# Side chains at a minibinder interface with an Aha1-like domain

The target is the Activator of Hsp90 ATPase homologue 1/2-like C-terminal domain-containing protein from Actinomycetes.

Target sequence: MTELLITRDLAFPVERVWRAFTDPSALAAWFWPQRFAPTAEADVRVGGRYRIDGPAVGMAVSGEYRTVDPPRLLVFTWQWDGENESTLVTIALTPAQDGTQLTLRHEAFDSEEARDEHDQGWRDCLDRLPGWLDG

Starting minibinder sequence: HLSKEERKKLRHLELFKEVMKLVDAEIAKMAEERPSGAEQLARLEKIFEDFARETPMDDDDKAHFAKMARVFMMSYLKYAEKVEAAEAR

Predicted starting complex, target first:
Amino acid sequence: MTELLITRDLAFPVERVWRAFTDPSALAAWFWPQRFAPTAEADVRVGGRYRIDGPAVGMAVSGEYRTVDPPRLLVFTWQWDGENESTLVTIALTPAQDGTQLTLRHEAFDSEEARDEHDQGWRDCLDRLPGWLDG
Amino acid sequence: HLSKEERKKLRHLELFKEVMKLVDAEIAKMAEERPSGAEQLARLEKIFEDFARETPMDDDDKAHFAKMARVFMMSYLKYAEKVEAAEAR
Repeated sequence: MTELLITRDLAFPVERVWRAFTDPSALAAWFWPQRFAPTAEADVRVGGRYRIDGPAVGMAVSGEYRTVDPPRLLVFTWQWDGENESTLVTIALTPAQDGTQLTLRHEAFDSEEARDEHDQGWRDCLDRLPGWLDG
Repeated sequence: HLSKEERKKLRHLELFKEVMKLVDAEIAKMAEERPSGAEQLARLEKIFEDFARETPMDDDDKAHFAKMARVFMMSYLKYAEKVEAAEAR
């Protein structure tokens, strides 16, 4: 079984954290480094699709929303453009005294190597999130 | 006698070794020329694109190559980010 789990405590209201993951303008602004020249589209509903494109580096990821339960649960598939592997991401947001606890699960990797790469990628990604939330 | 899976692994390793010869040569040039981070990314992306276009690959090879190129580019971008931050100070 290959999956990863990351937890973060964010000093921001749950509704703001939810928008960071569901607003295409937000996704384009924080999700990937700006040097990727990122663009994003998201039809945030069960069965809707999203795509985040980084044309400066020749990468894109896309998938389908499986659960959309604002402001607390978002589940979507994850597949890199040109690759065969399809995986599943779960983002759970829990209000806390000092803000929001974010739990990210990414599962169904074909290998431990793929899981480990994505773990590092998510940690780098989530390190950018507070900066966007603050401004 | 190699299984089908072992032959695929060897083929993927061969593709990696071949493209990395080109990548390593370009990185050596860039260590001397010191192009911008953006130019470094463009040069490396072009190497992966050209290699994929010029090398016969079945669908499985193409998917594996796409994954390998993405992993390499993400790693290189992290390195380039650290260099730019150090130079800005």

All structures and binding changes described here come from computation on predicted interfaces, and none has been measured.

## Helix 3 and the surface it faces

Step 1 changes K to Y at position 78 of the binder, and predicted affinity decreases sharply against the starting design, which serves as the reference (the best design so far). K78, on helix 3, forms a salt bridge with target D124. Tyrosine has no positive charge to offer that aspartate, and its ring is less adaptable than the lysine chain. The variant cannot be placed reliably on the target, so the missing charge pair is a likely explanation drawn from the old contacts alone.

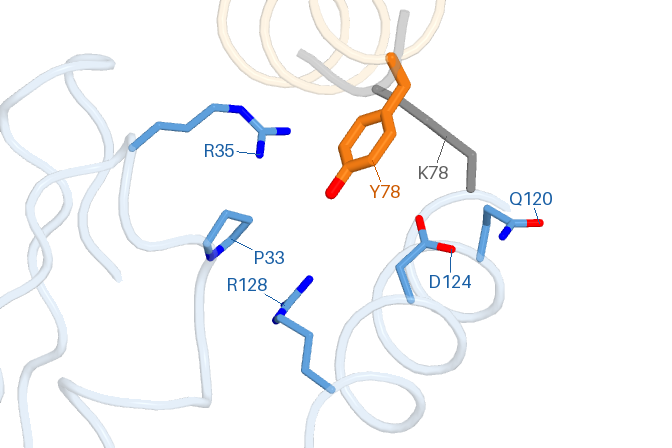
K to Y at position 78, overlaid on the reference pose, with the old side chain in gray, the new one in orange and target residues, including Q120, D124 and R128, in blue. Dashes in these pictures mark polar contacts in a single prediction; the discussion ignores those that don't recur across predictions.

Step 2, M to W at position 74, brings a large predicted loss. M74 lies a helical turn from K78 and rests against target F36 and M59. Tryptophan is also hydrophobic, but its rigid double ring probably needs more room than this patch allows. No dependable binding geometry emerges to confirm a clash.

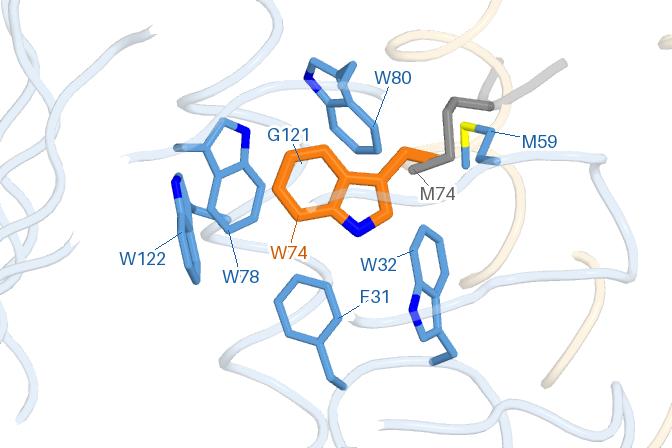
M to W at position 74, with target residues including W32, M59, W78 and W80.

In step 3, M to Y at position 74 ranks far worse than the reference. The modelled placement is again uncertain. Tyrosine is smaller than tryptophan, yet it still brings a stiff ring, along with a polar hydroxyl, to the spot where methionine meets target F36 and M59. An aromatic neighbor on the target does not by itself call for an aromatic partner.

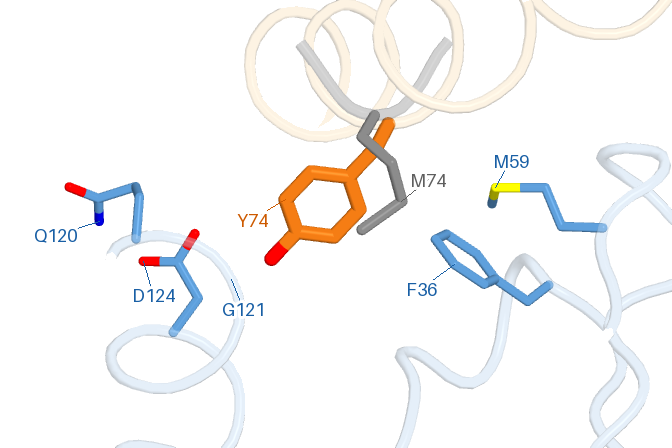
M to Y at position 74, overlaid on the reference pose near target F36, M59 and G121.

Step 4 mutates R to L at position 70 and is predicted to destabilize the complex greatly. This helix 3 arginine does two jobs: it lies against target M59 and W80, and its charged tip pairs with target E83. Leucine offers nonpolar surface but lacks both the reach and the charge, which may be why the variant has no convincing bound arrangement.

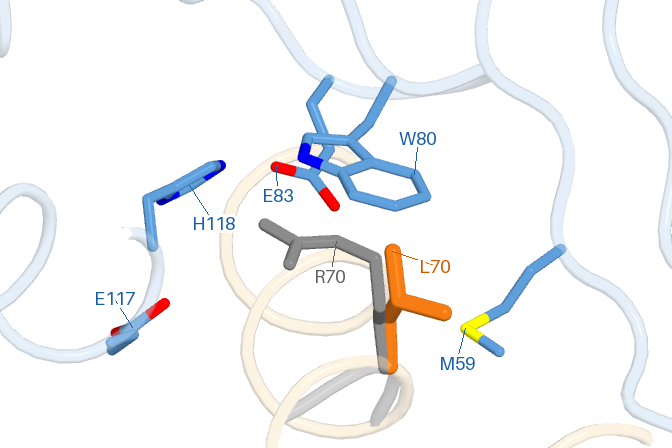
R to L at position 70, superimposed on the reference pose beside target M59, W80 and E83.

With step 5, M to I at position 74, predicted affinity decreases steeply. Isoleucine is close to methionine in size, so excess bulk cannot explain all three losses here. Its contacts are too uncertain to read, but a reasonable inference is that target F36 and M59 suit a flexible, unbranched chain, which neither a ring nor a branched residue can imitate.

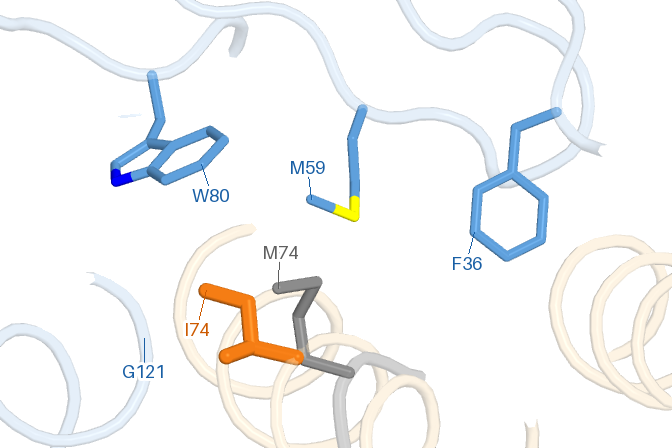
M to I at position 74, with target F36, M59, W80 and G121.

## Around target R35 and the P55 to V57 loop

Step 6 changes A to L at position 80 and yields a predicted gain. The alanine, toward the end of helix 3, has no consistent contact with the target, whereas leucine just reaches target R35. A longer nonpolar side chain may cover some of that arginine's hydrocarbon stem, although so light a contact explains the gain only in part. The design with L80 becomes the reference.

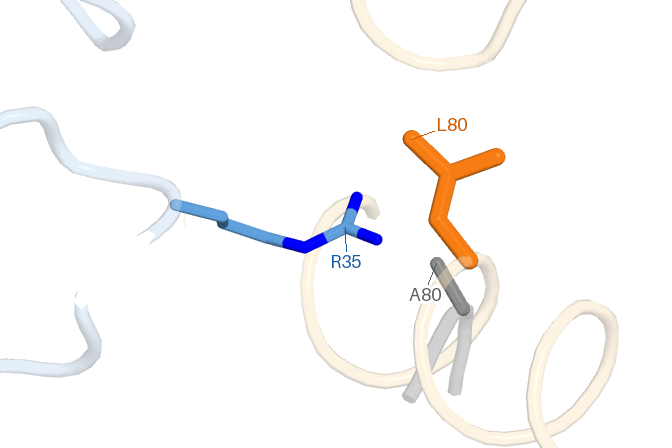
A to L at position 80, beside target R35.

Step 7, L to Q at position 77, ranks far worse than this new reference. L77 on helix 3 nestles against target R35, F36 and V57. Glutamine would put a polar amide on this largely nonpolar surface, possibly giving up water without finding suitable hydrogen bonds in return. The prediction settles on no trustworthy pose for it.

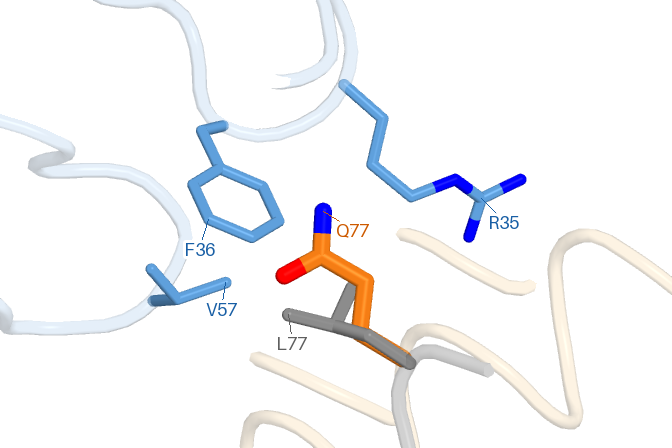
L to Q at position 77, overlaid on the reference pose with target R35, F36 and V57.

In step 8, E to K at position 45 increases predicted affinity by a large margin. This residue is on helix 2, where the glutamate lies against target V57 and G58. Lysine keeps that packing and adds a hydrogen bond to the backbone of target P55. Its amino group can donate to a backbone carbonyl, which a charged glutamate cannot do, and this plausibly contributes to the gain. Elsewhere, binder A63 picks up contact with target E83. K45 is carried forward with L80.

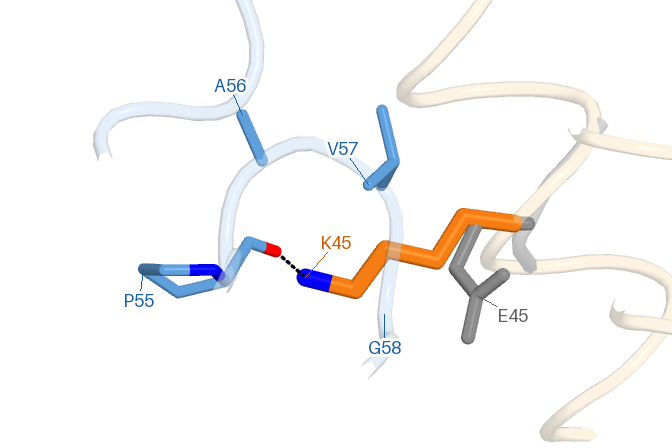
E to K at position 45, with target P55, A56, V57 and G58.

Step 9 mutates L to H at position 77 and is predicted to stabilize the complex. Where leucine meets target R35, F36 and V57, histidine sits against P33 and F36. Binder L41 also comes into contact with target V57, while binder A63 loosens from target E83 and N84. Histidine and glutamine are both polar, so shape may be what separates them: a flat ring can pack well with proline and phenylalanine. H77 joins K45 and L80 in the reference.

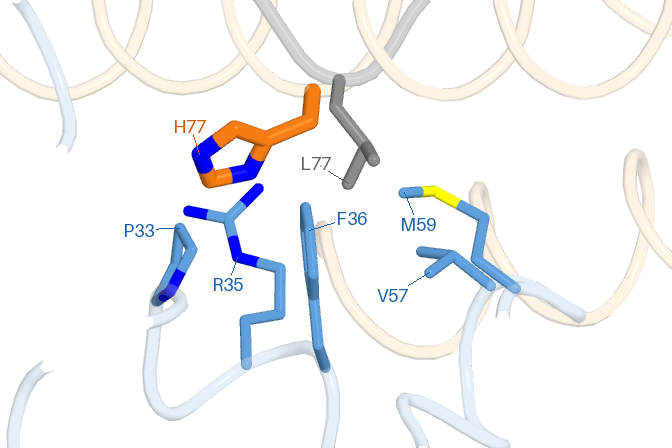
L to H at position 77, among target P33, R35, F36, V57 and M59.

## The side facing target E83

Step 10, R to E at position 70, produces a large predicted loss. The mutation puts a negative charge where arginine pairs with target E83, and shortens the chain that lies along target M59 and W80. Repulsion and poorer packing are both plausible causes, though the variant has no reliable pose in which to check them.

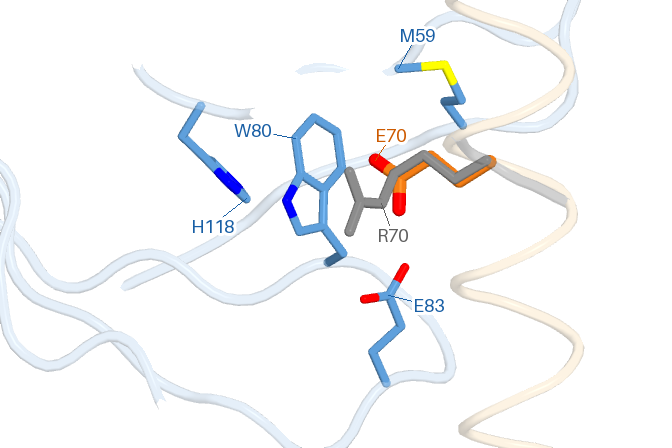
R to E at position 70, laid over the reference pose near target M59, W80, E83 and H118.

Step 11 changes A to P at position 63, leaving predicted affinity about the same. Alanine only grazes target G82, E83 and N84, while proline makes fuller contact with E83 and N84. Proline often disrupts helices, but is probably tolerated this early in helix 3. The closer contact brings no clear advantage, and A63 stays.

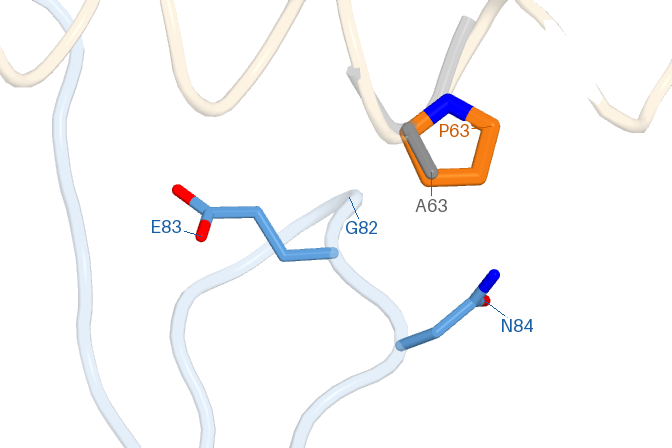
A to P at position 63, next to target G82, E83 and N84.

## Neighbors of target R35 and D124

In step 12, L to W at position 80 ranks worse. In the current reference, L80 is properly packed against target R35, but the tryptophan only skims that residue. The larger ring may be unable to turn toward the arginine as leucine does. A bigger side chain need not make a bigger contact, and L80 is retained.

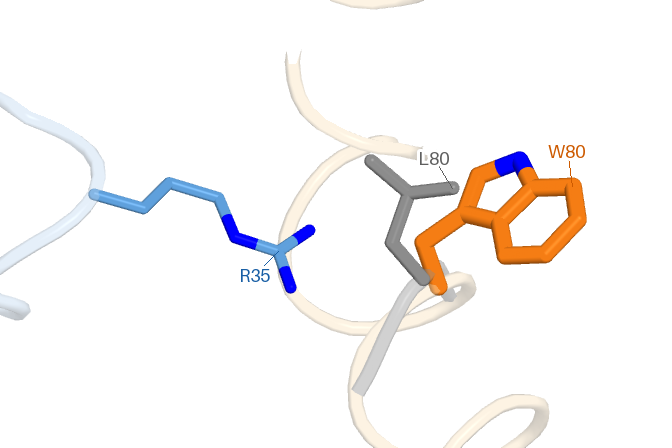
L to W at binder position 80, beside target R35.

Step 13, L to A at position 41, is predicted to destabilize the complex markedly. From helix 2, leucine reaches target R35 and V57. Alanine loses both and merely brushes target A56, probably leaving that surface poorly covered. New contacts from binder A63 to target E83 and from binder H77 to target R35 do not make up the difference.

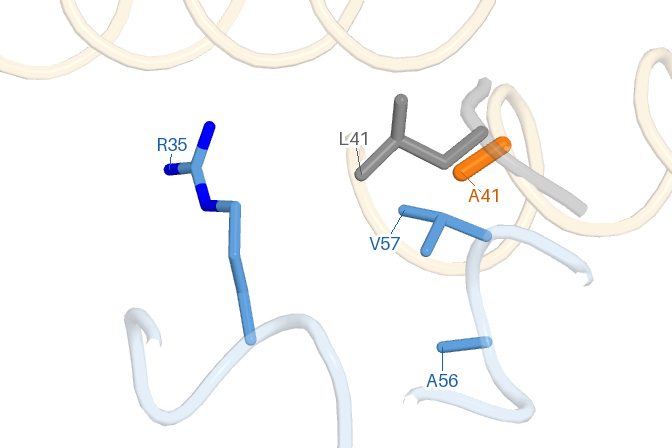
L to A at position 41, with target R35, A56 and V57.

Step 14 mutates K to R at position 78 and ranks about level with the reference. Arginine preserves the salt bridge to target D124. Read alongside the tyrosine of step 1, this suggests that positive charge matters more here than which basic group supplies it. The reference keeps K78.

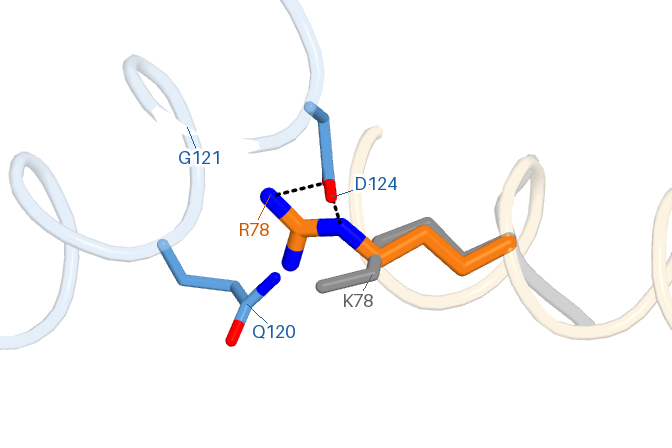
K to R at position 78, with target Q120, G121 and D124.

## Along the target's D81 to N84 loop

Step 15, A to H at position 63, gives neither a clear predicted gain nor a loss. Like proline, histidine turns alanine's glancing approach into packing against target E83 and N84. Three quite different side chains rank alike, which suggests that this position contributes little to predicted affinity. The mutation is not carried forward.

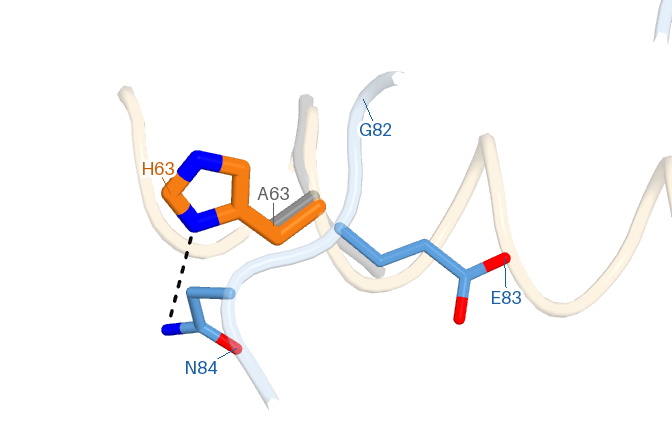
A to H at position 63, near target G82, E83 and N84.

With A to Q at position 66 in step 16, predicted affinity is essentially unchanged. This helix 3 alanine rests on target G82. Glutamine keeps that contact, extends to target E83 and forms a hydrogen bond with the backbone of target G58. The cost of stripping water from a flexible polar chain and holding it still may cancel the benefit, so a new hydrogen bond is no guarantee of a gain. A66 remains.

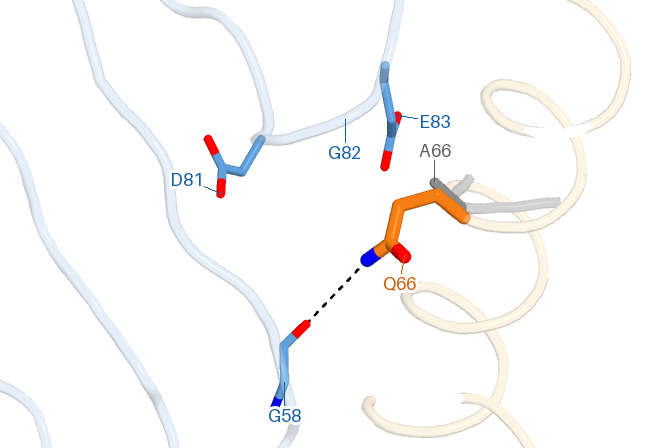
A to Q at position 66, with target G58, D81, G82 and E83.

Step 17 changes R to L at position 70, now in the reference carrying K45, H77 and L80, and the variant ranks far worse. As in step 4, leucine cannot pair with target E83, and no credible docking shows whether it still reaches target M59 and W80. The gains made elsewhere evidently do not make the arginine dispensable.

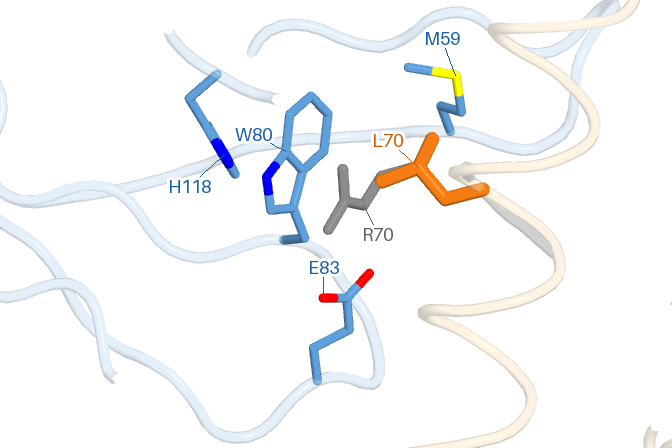
R to L at position 70, superimposed on the reference pose with target M59, W80, E83 and H118.

## Helix 2 opposite target V57

Step 18, L to M at position 41, leaves the predicted stability of the complex about where it is. Methionine touches target R35 and V57 just as leucine does. Both offer a nonpolar chain of similar volume, which appears to be enough here. The reference is unchanged.

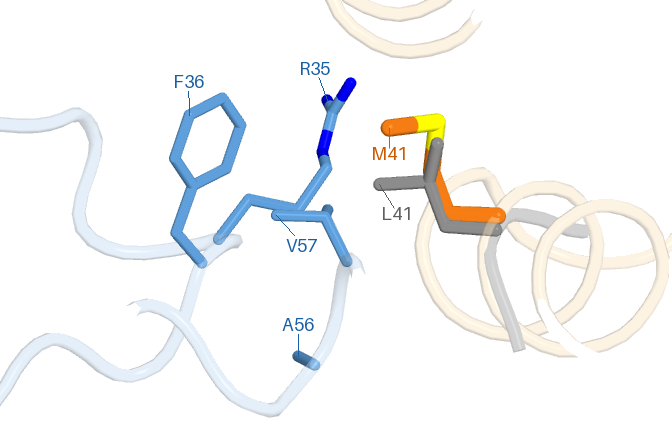
L to M at position 41, among target R35, F36, A56 and V57.

In step 19, L to V at position 41 ranks on a par with the reference. Valine is shorter but still reaches target R35 and V57, and binder H77 gains packing and a backbone hydrogen bond with R35. Together with the alanine and methionine results, this suggests that position 41 needs some nonpolar bulk but is permissive about shape. L41 is kept.

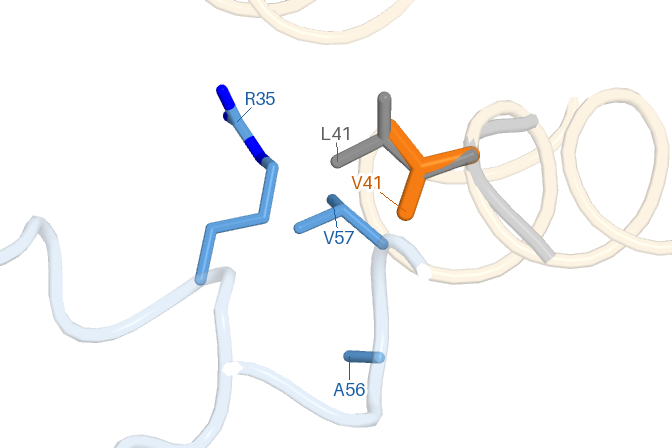
L to V at position 41, with target R35, A56 and V57.

## The interface as a whole

The best design overall is the reference established in step 9. It combines A to L at position 80, E to K at position 45 and L to H at position 77, and its predicted affinity is far higher than that of the start.

Final minibinder sequence: HLSKEERKKLRHLELFKEVMKLVDAEIAKMAEERPSGAEQLARLKKIFEDFARETPMDDDDKAHFAKMARVFMMSYHKYLEKVEAAEAR

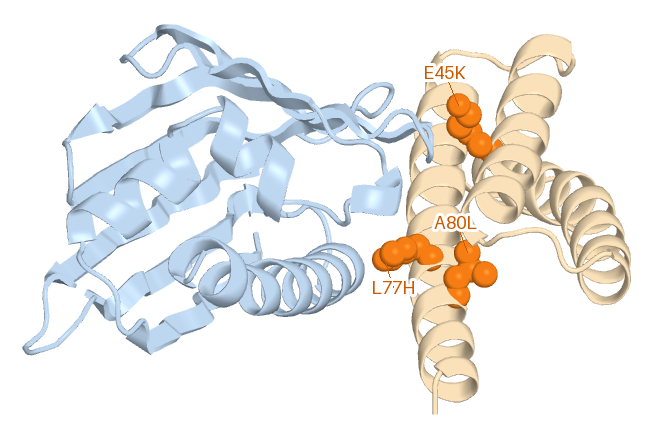
The whole final complex, with the target in pale blue, the binder in pale orange and the side chains that differ from the start as orange spheres.

The predictions favor a binder whose helix 3 covers the target's hydrophobic F36, M59 and W80 and pairs with the acidic residues on either side. That means arginine at position 70, for both packing and the salt bridge to target E83, flexible methionine at 74, and lysine or arginine at 78 opposite target D124. At 77, histidine against target P33 and F36 is preferred to leucine, and at 80, leucine beside target R35 ranks above alanine and tryptophan.

On helix 2, the predictions favor lysine at 45, within reach of the target's P55 backbone, and leucine, methionine or valine at 41. The confidently modelled final interface also has binder K67, V71 and M73 against target E83, E117 and V57, respectively, and a salt bridge from binder E84 to target R35, though no step tests those positions. Binder positions 63 and 66 accept the substitutions tried without a predicted benefit.

The changes that the predictions argue against are removing or reversing the charge at 70, tyrosine in place of the basic residue at 78, an aromatic or beta-branched side chain at 74, glutamine at 77, tryptophan at 80, and trimming 41 down to alanine.